Target, the bacterial DNA-binding repressor RsaL: MGKLFNELMEGMQALELHLQGKITLKTTVVEVPDPIVITPEEVKAIRQKLNLSQAVFARKLHTSVRTYQGWEQGRTKPNPQAVLLLKMVEKSPKTFEQIASI

Starting antibody Fv: VH: EVQLVESGGGVVQPGRSLRLSCAASGFTFSDYMMHWVRQAPGKGLEWVAVIRDDGSKKYYADSVKGRFTISRDNSKSTLYLQMNNLRAEDTAVYYCAREGKGYDDGSERIIDALEYWGQGTLVTVSS VL: QSVLTQPPSVSAAPGQKVTISCSGSSSDIGDGYISWYQQLPGTAPKLLIYDNNKRPSGIPDRFSGSKSGTSATLGITGLQTGDEADYYCGTILVSSNRAVFGGGTKLTVL

Here is the predicted structure of the unmutated complex.
Amino acid sequence: MGKLFNELMEGMQALELHLQGKITLKTTVVEVPDPIVITPEEVKAIRQKLNLSQAVFARKLHTSVRTYQGWEQGRTKPNPQAVLLLKMVEKSPKTFEQIASI
Amino acid sequence: EVQLVESGGGVVQPGRSLRLSCAASGFTFSDYMMHWVRQAPGKGLEWVAVIRDDGSKKYYADSVKGRFTISRDNSKSTLYLQMNNLRAEDTAVYYCAREGKGYDDGSERIIDALEYWGQGTLVTVSS
Amino acid sequence: QSVLTQPPSVSAAPGQKVTISCSGSSSDIGDGYISWYQQLPGTAPKLLIYDNNKRPSGIPDRFSGSKSGTSATLGITGLQTGDEADYYCGTILVSSNRAVFGGGTKLTVL
Repeated sequence: MGKLFNELMEGMQALELHLQGKITLKTTVVEVPDPIVITPEEVKAIRQKLNLSQAVFARKLHTSVRTYQGWEQGRTKPNPQAVLLLKMVEKSPKTFEQIASI
Repeated sequence: EVQLVESGGGVVQPGRSLRLSCAASGFTFSDYMMHWVRQAPGKGLEWVAVIRDDGSKKYYADSVKGRFTISRDNSKSTLYLQMNNLRAEDTAVYYCAREGKGYDDGSERIIDALEYWGQGTLVTVSS
Repeated sequence: QSVLTQPPSVSAAPGQKVTISCSGSSSDIGDGYISWYQQLPGTAPKLLIYDNNKRPSGIPDRFSGSKSGTSATLGITGLQTGDEADYYCGTILVSSNRAVFGGGTKLTVL
């Protein structure tokens, strides 16, 4: 269990406690979080910063090249899990290299 | 049922402007990239322009770049083509087309095809 | 610069088989996925084949597609007079988001 995983778990726990606090207060309004989004240009920039081809990056993300190409070209949208993965890669490229070896 | 209905064609003189519309129904318009394709009388298909689903990017054929503007209004499910400085070679039937999508195990994937087409609207540029 | 080349015309008798070719560069055909469109006289184009060899719902299995190297082929078996039309190959270029079409092939059923 690496440092990144622990930081993610701590962040999720803090959000859970926050939501519990807001839910237990009768005057608290429960807000729906905005969807996590990523632009095709941001997807391309992440790959280019890593200096990887589309084929290699798609393989490291465990997705087909055709699925990945659609995201980068704005022809299709990554699902929410793929958006989170791309955001994590953007934030911590070195930890991504460890995950990609799985 | 997917439907695309073009309108706004007509006869205009060279140098003038015309705006085409394409009314979309039967699908979530804001989820799809949309294209304009034209066909001069007796000729083949010529791609004109494409616009991203959120309108953030637009691409044009070299023959129309700088003169034509593709746009969309997702609240009205309508695609537009503003055509300025029209030339005789712009005479054609103009088709609105929806780019297709495929799915692989719950993920969207590209297909390199225009899946649905409108019936077209004729633009004639003559002096 | 992308060019898809088709023969200008083909013909065959009713009940026969015909093939229509589409050739281009490795960047247009070799790496891409080819679609085919039928345009009956006086009508809009209609998608016949996508992903090189797949048929949309409602397209009979007499229509088939294949791709090898930088060439793609539309096959039509059991020709009917109603198959007289113009046929276009096409793709959407991944690197540029541009759609491209072949010049079209006129099929005559004699």

Binder residues carry H: (heavy) or L: (light), numbered sequentially along each chain; unprefixed residues are the target's. All structures and outcomes here come from computation, not experiment.

The site spans helical residues P40, E41, R66, T67, Q69, G70 and Q73, and loop residues G74, R75, T76, K77 and N79. It is rich in positive charge, and the starting design forms salt bridges from H:E99 to R75, H:D112 to R66 and R75, H:D53 to K77, and H:R52 to E41.

What does H:M33→F, in CDR-H1, do to the starting design?

Result: Predicted affinity is about the same. Methionine packs against R75, and the ring covers G74 as well. L:N97 gains a hydrogen bond to R75, but H:D112 and L:I92 lose their R75 contacts and H:R52 leaves G74. Gains and losses seem to cancel, and the change is not kept.

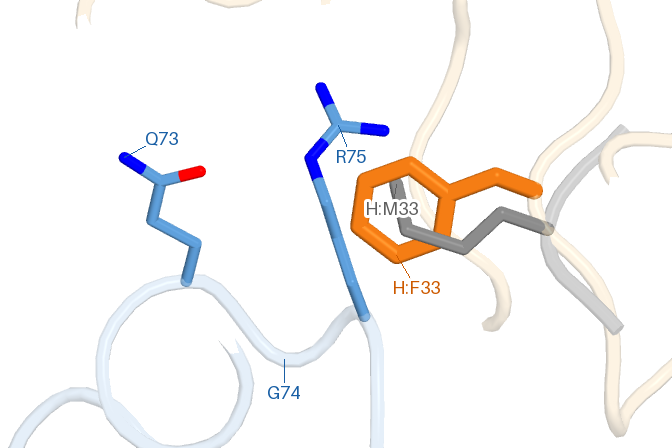
H:M33→F beside Q73, G74 and R75, with the old side chain gray, the new one orange and target residues blue. Dashes in these pictures mark polar contacts in a single prediction; some don't hold up in repeat predictions, and the text doesn't count them.

How does H:R109→Y, in CDR-H3, compare with the start?

Result: This mutant is predicted to bind more weakly. The arginine only grazes T67 and T76, yet with tyrosine no reliable binding position emerges. Such faint contacts do not explain the loss.

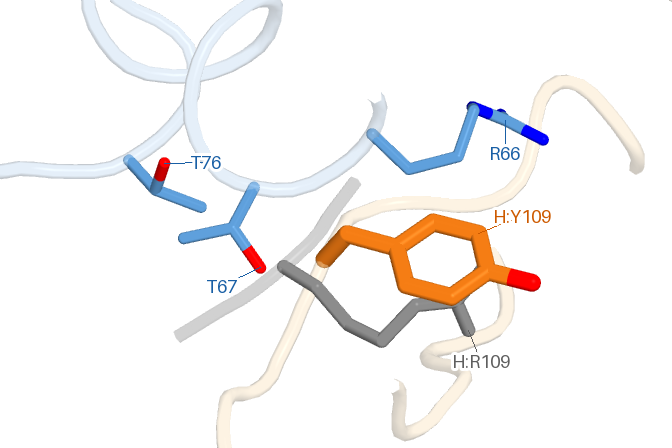
H:R109→Y with R66, T67 and T76.

What about H:K57→Y/H:D112→N/L:S95→A, in CDR-H2, CDR-H3 and CDR-L3?

Result: Predicted affinity is lower, and the complex is uncertain. H:K57 only brushes E41 and L:S95 has no lasting contact, whereas H:D112 pairs with two arginines. Removing its charge with little in return is a plausible cause, though not tested alone.

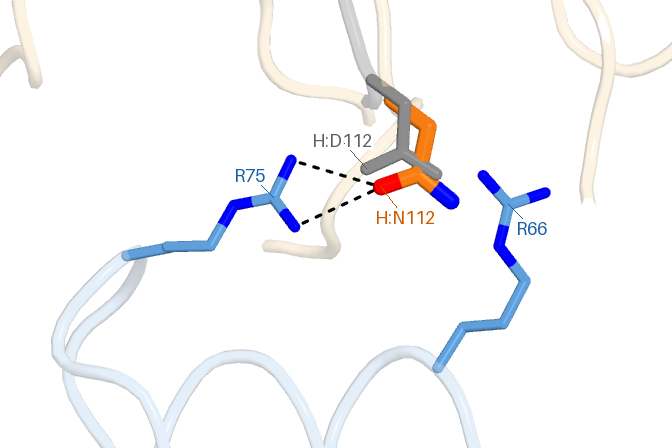
H:D112→N with R66 and R75.

What follows from H:R52→L/H:R109→E, in CDR-H2 and CDR-H3?

Result: The pair is predicted to impair binding, and the antibody cannot be placed reliably. H:R52 lies against P40 and G74 and pairs with E41, a salt bridge leucine cannot make. The glutamate may also contribute. The start remains the best design so far.

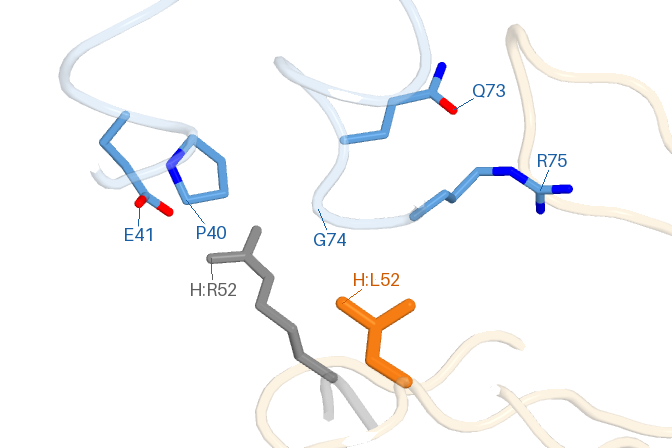
H:R52→L with P40, E41 and G74.

How does H:R109→V/L:Y33→M/L:V94→I fare, across CDR-H3, CDR-L1 and CDR-L3?

Result: Predicted binding is essentially unchanged. Like the arginine, H:V109 hardly meets the target. L:M33 gives up the tyrosine's packing on R66, while L:I94 reaches R66 and retains the Q69 contact and backbone hydrogen bond to Q73. That may compensate, although H:D112 and L:I92 lose R75. None of these changes is kept.

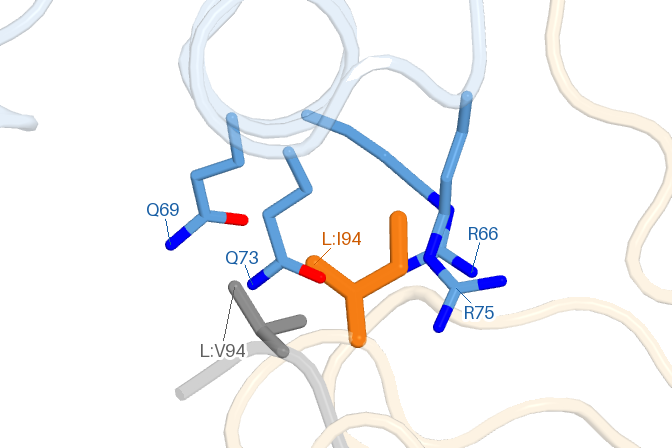
L:V94→I with R66, Q69, Q73 and R75.

What is the effect of H:I110→P, in CDR-H3?

Result: The mutant is predicted to bind more tightly. Isoleucine rests on R66 and R75; proline adds G70 and T76. Its compact ring probably fits close to the helix where G70 lacks a side chain, and may also stiffen the binder's loop. This becomes the best design so far.

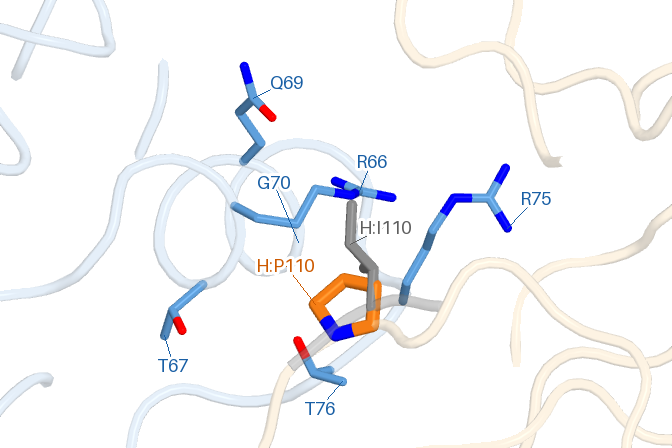
H:I110→P with R66, G70, R75 and T76.

On that design, what does H:D112→N/L:I92→Y/L:V94→L do, in CDR-H3 and CDR-L3?

Result: Predicted affinity falls. H:N112 trades a salt bridge with R66 for a hydrogen bond to R75, and L:Y92 adds another to its packing there. L:L94 loses the backbone bond to Q73. H:P110 exchanges packing on R66 for a backbone bond, and H:R109 meets the like-charged R66. The new bonds apparently do not repay the losses.

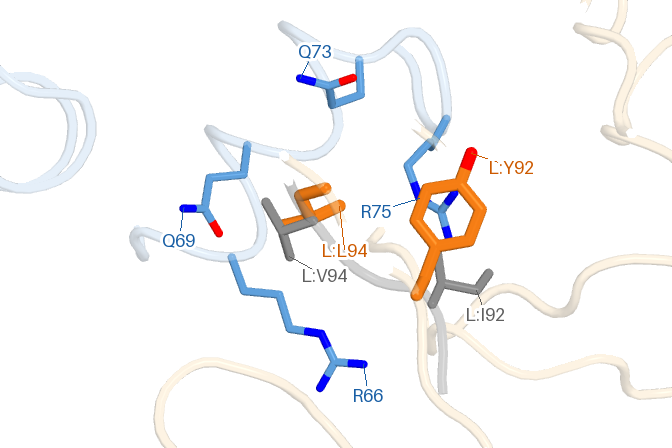
L:V94→L and L:I92→Y with Q69, Q73 and R75.

What happens with H:D53→E/H:S107→G/H:D112→S, in CDR-H2 and CDR-H3?

Result: Binding is predicted to be much weaker, with no dependable model of the complex. Glycine cannot supply the serine hydroxyl near N79, where H:S107 makes a hydrogen bond, and H:S112 cannot form the salt bridge to R66. H:E53 keeps its charge but may be too long to pair well with K77. Their shares cannot be separated.

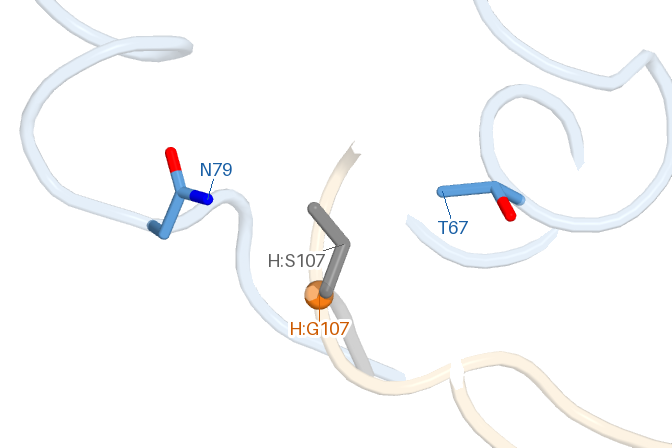
H:S107→G with T67 and N79.

How does H:P110→Y/L:V94→A/L:N97→F compare, again in CDR-H3 and CDR-L3?

Result: These changes are predicted to impair binding severely, leaving the docking unresolved. Tyrosine may be too bulky for the proline's place over G70. L:V94 and L:N97 have backbone hydrogen bonds to Q73 and R75, which new side chains could disturb indirectly.

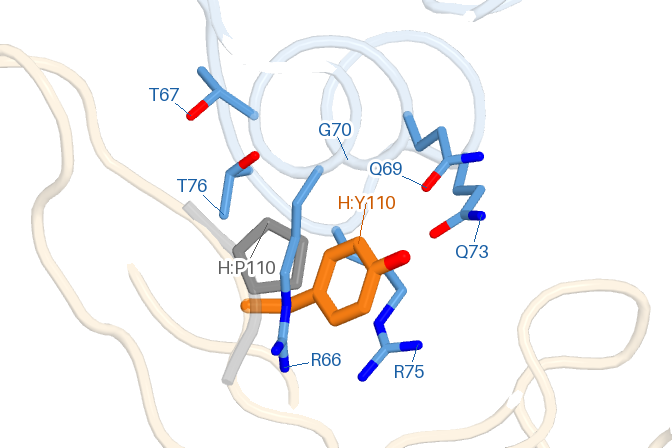
H:P110→Y with R66, G70, R75 and T76.

And H:P110→T alone?

Result: Predicted affinity is far lower, and no convincing arrangement is found. Threonine is small, so bulk cannot be the whole story here. It is more polar than proline or isoleucine and lacks the ring, suggesting that nonpolar packing and backbone shape both matter.

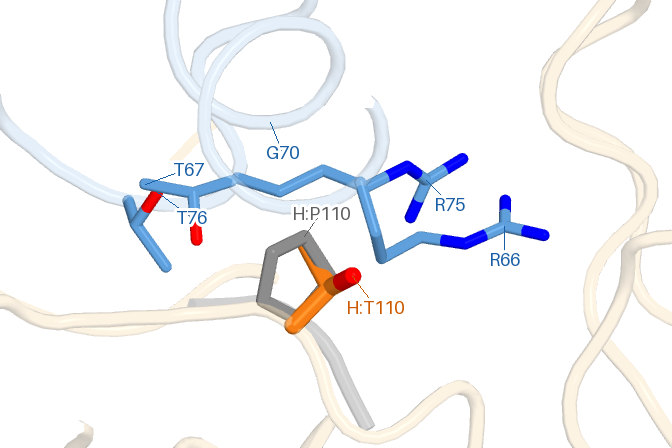
H:P110→T with R66, G70, R75 and T76.

What comes of H:R52→I/H:E108→D/H:R109→L, in CDR-H2 and CDR-H3?

Result: The mutant is predicted to bind far more weakly and has no settled position on the target. Isoleucine can reproduce neither H:R52's salt bridge to E41 nor its hydrogen bond to the Q73 backbone. The shorter H:D108 may miss T76, and H:L109 replaces a residue lying against T67. Both mutants lacking H:R52 lose predicted affinity, though neither isolates it.

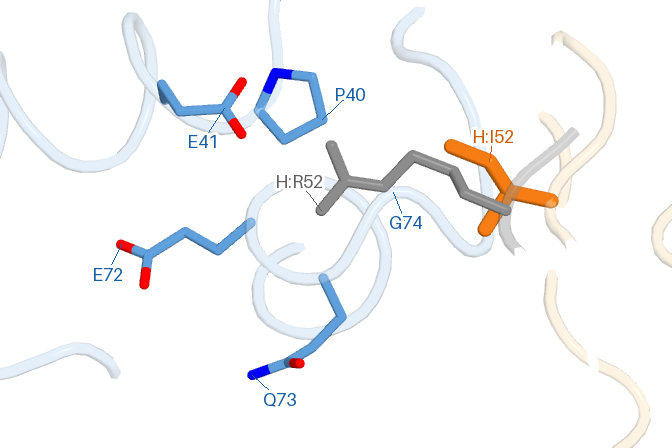
H:R52→I with P40, E41, Q73 and G74.

What does H:E108→K/H:R109→K/H:P110→I do to CDR-H3?

Result: Predicted affinity drops sharply, and the binding geometry is in doubt. The three original residues pack on T76, T67 and the patch around G70. Restoring isoleucine undoes the earlier gain, and H:K108 reverses a charge near K77, plausibly adding repulsion. The H:I110→P mutant is still the best design so far.

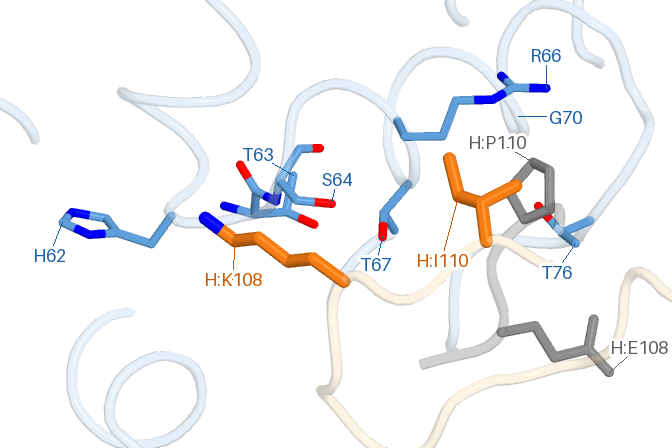
H:P110→I and H:E108→K, laid onto the earlier design's pose, with R66, G70 and T76.

What is the outcome of H:M33→F/H:D112→Y, in CDR-H1 and CDR-H3?

Result: Together they are predicted to improve binding, and both are kept. H:F33 again covers G74 and R75. H:Y112 gives up the R66 salt bridge but packs on Q73 and R75 and hydrogen-bonds to Q73, while L:D51 takes over pairing with R66. H:P110 gains a backbone bond to R66 but leaves T76, and H:R109 approaches R66.

The aspartate thus seems dispensable when its contacts are replaced. H:M33→F was neutral on the starting design, which points toward the tyrosine without isolating it.

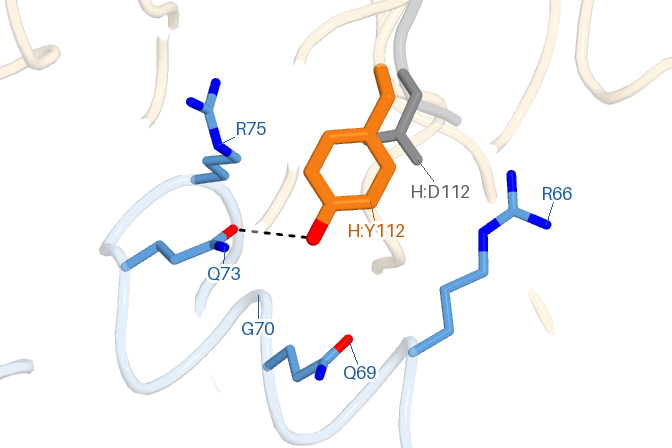
H:D112→Y with R66, Q73 and R75.

On this new best design so far, how does H:R109→Y/L:G30→E/L:G32→A fare, in CDR-H3 and CDR-L1?

Result: It is predicted to bind more tightly, and all three changes are kept. H:R109 packs on R66 despite their like charges; tyrosine preserves that packing without the repulsion. The light-chain positions make no lasting target contact before or after, but could act indirectly. H:R109→Y lowered predicted affinity at the start, so any benefit probably depends on its new surroundings.

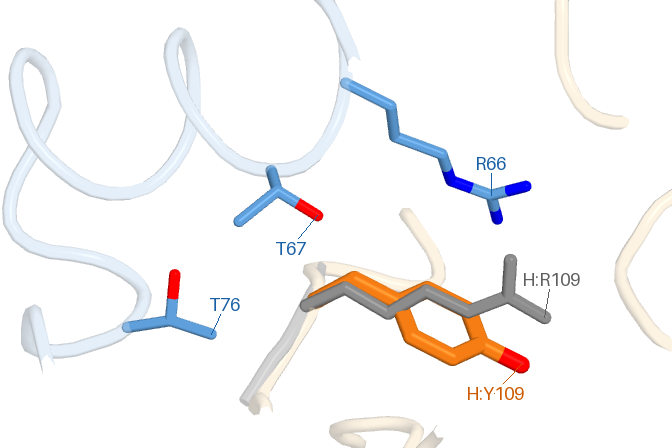
H:R109→Y with R66, T67 and T76.

What does H:D53→F/H:P110→Y then do, in CDR-H2 and CDR-H3?

Result: The pair is predicted to impair binding greatly, and no trustworthy complex forms in the model. Phenylalanine cannot make the salt bridge to K77, and tyrosine probably crowds the spot where proline meets R66, G70 and R75. Neither change is kept.

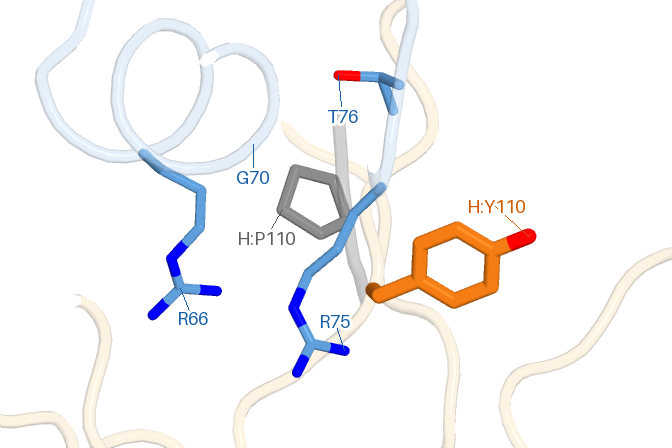
H:P110→Y with R66, G70, R75 and T76.

The best design overall carries H:M33→F/H:R109→Y/H:I110→P/H:D112→Y/L:G30→E/L:G32→A. It is predicted to bind far more tightly than the start, with moderate confidence in the modelled interface.

Final sequence: VH: EVQLVESGGGVVQPGRSLRLSCAASGFTFSDYFMHWVRQAPGKGLEWVAVIRDDGSKKYYADSVKGRFTISRDNSKSTLYLQMNNLRAEDTAVYYCAREGKGYDDGSEYPIYALEYWGQGTLVTVSS VL: QSVLTQPPSVSAAPGQKVTISCSGSSSDIEDAYISWYQQLPGTAPKLLIYDNNKRPSGIPDRFSGSKSGTSATLGITGLQTGDEADYYCGTILVSSNRAVFGGGTKLTVL

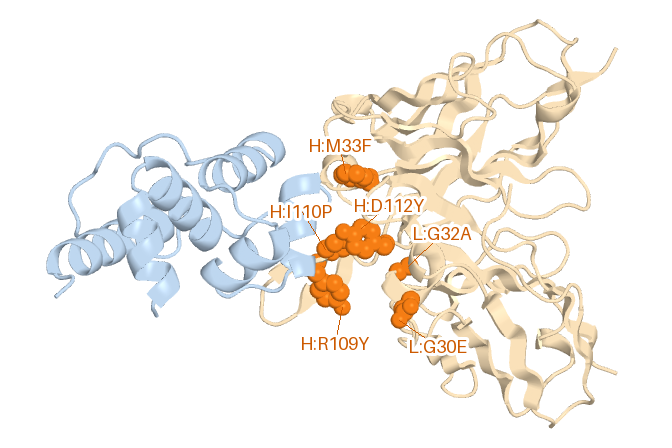
The final complex, with the target pale blue, the binder pale orange and side chains that differ from the start as orange spheres.

For this target, the predictions favor surrounding R66 and R75 with both packing and opposite charge. R75 takes a salt bridge from H:E99 and aromatic contact from H:F33 and H:Y112. R66 takes a salt bridge from L:D51 and aromatic contact from H:Y109 and L:Y33. Between the two arginines, over G70, proline at H:110 has the clearest support from a single change.

Around this core, they favor keeping a positive H:R52 for E41, a negative H:D53 for K77, and H:E108 against T76 and the K77 backbone. Q73 takes hydrogen bonds from H:Y112 and the backbone of L:94, where valine or isoleucine fits.

They disfavor replacing H:P110, removing salt bridges without compensating contacts, and putting positive charge at H:108, although most of that evidence comes from combined changes.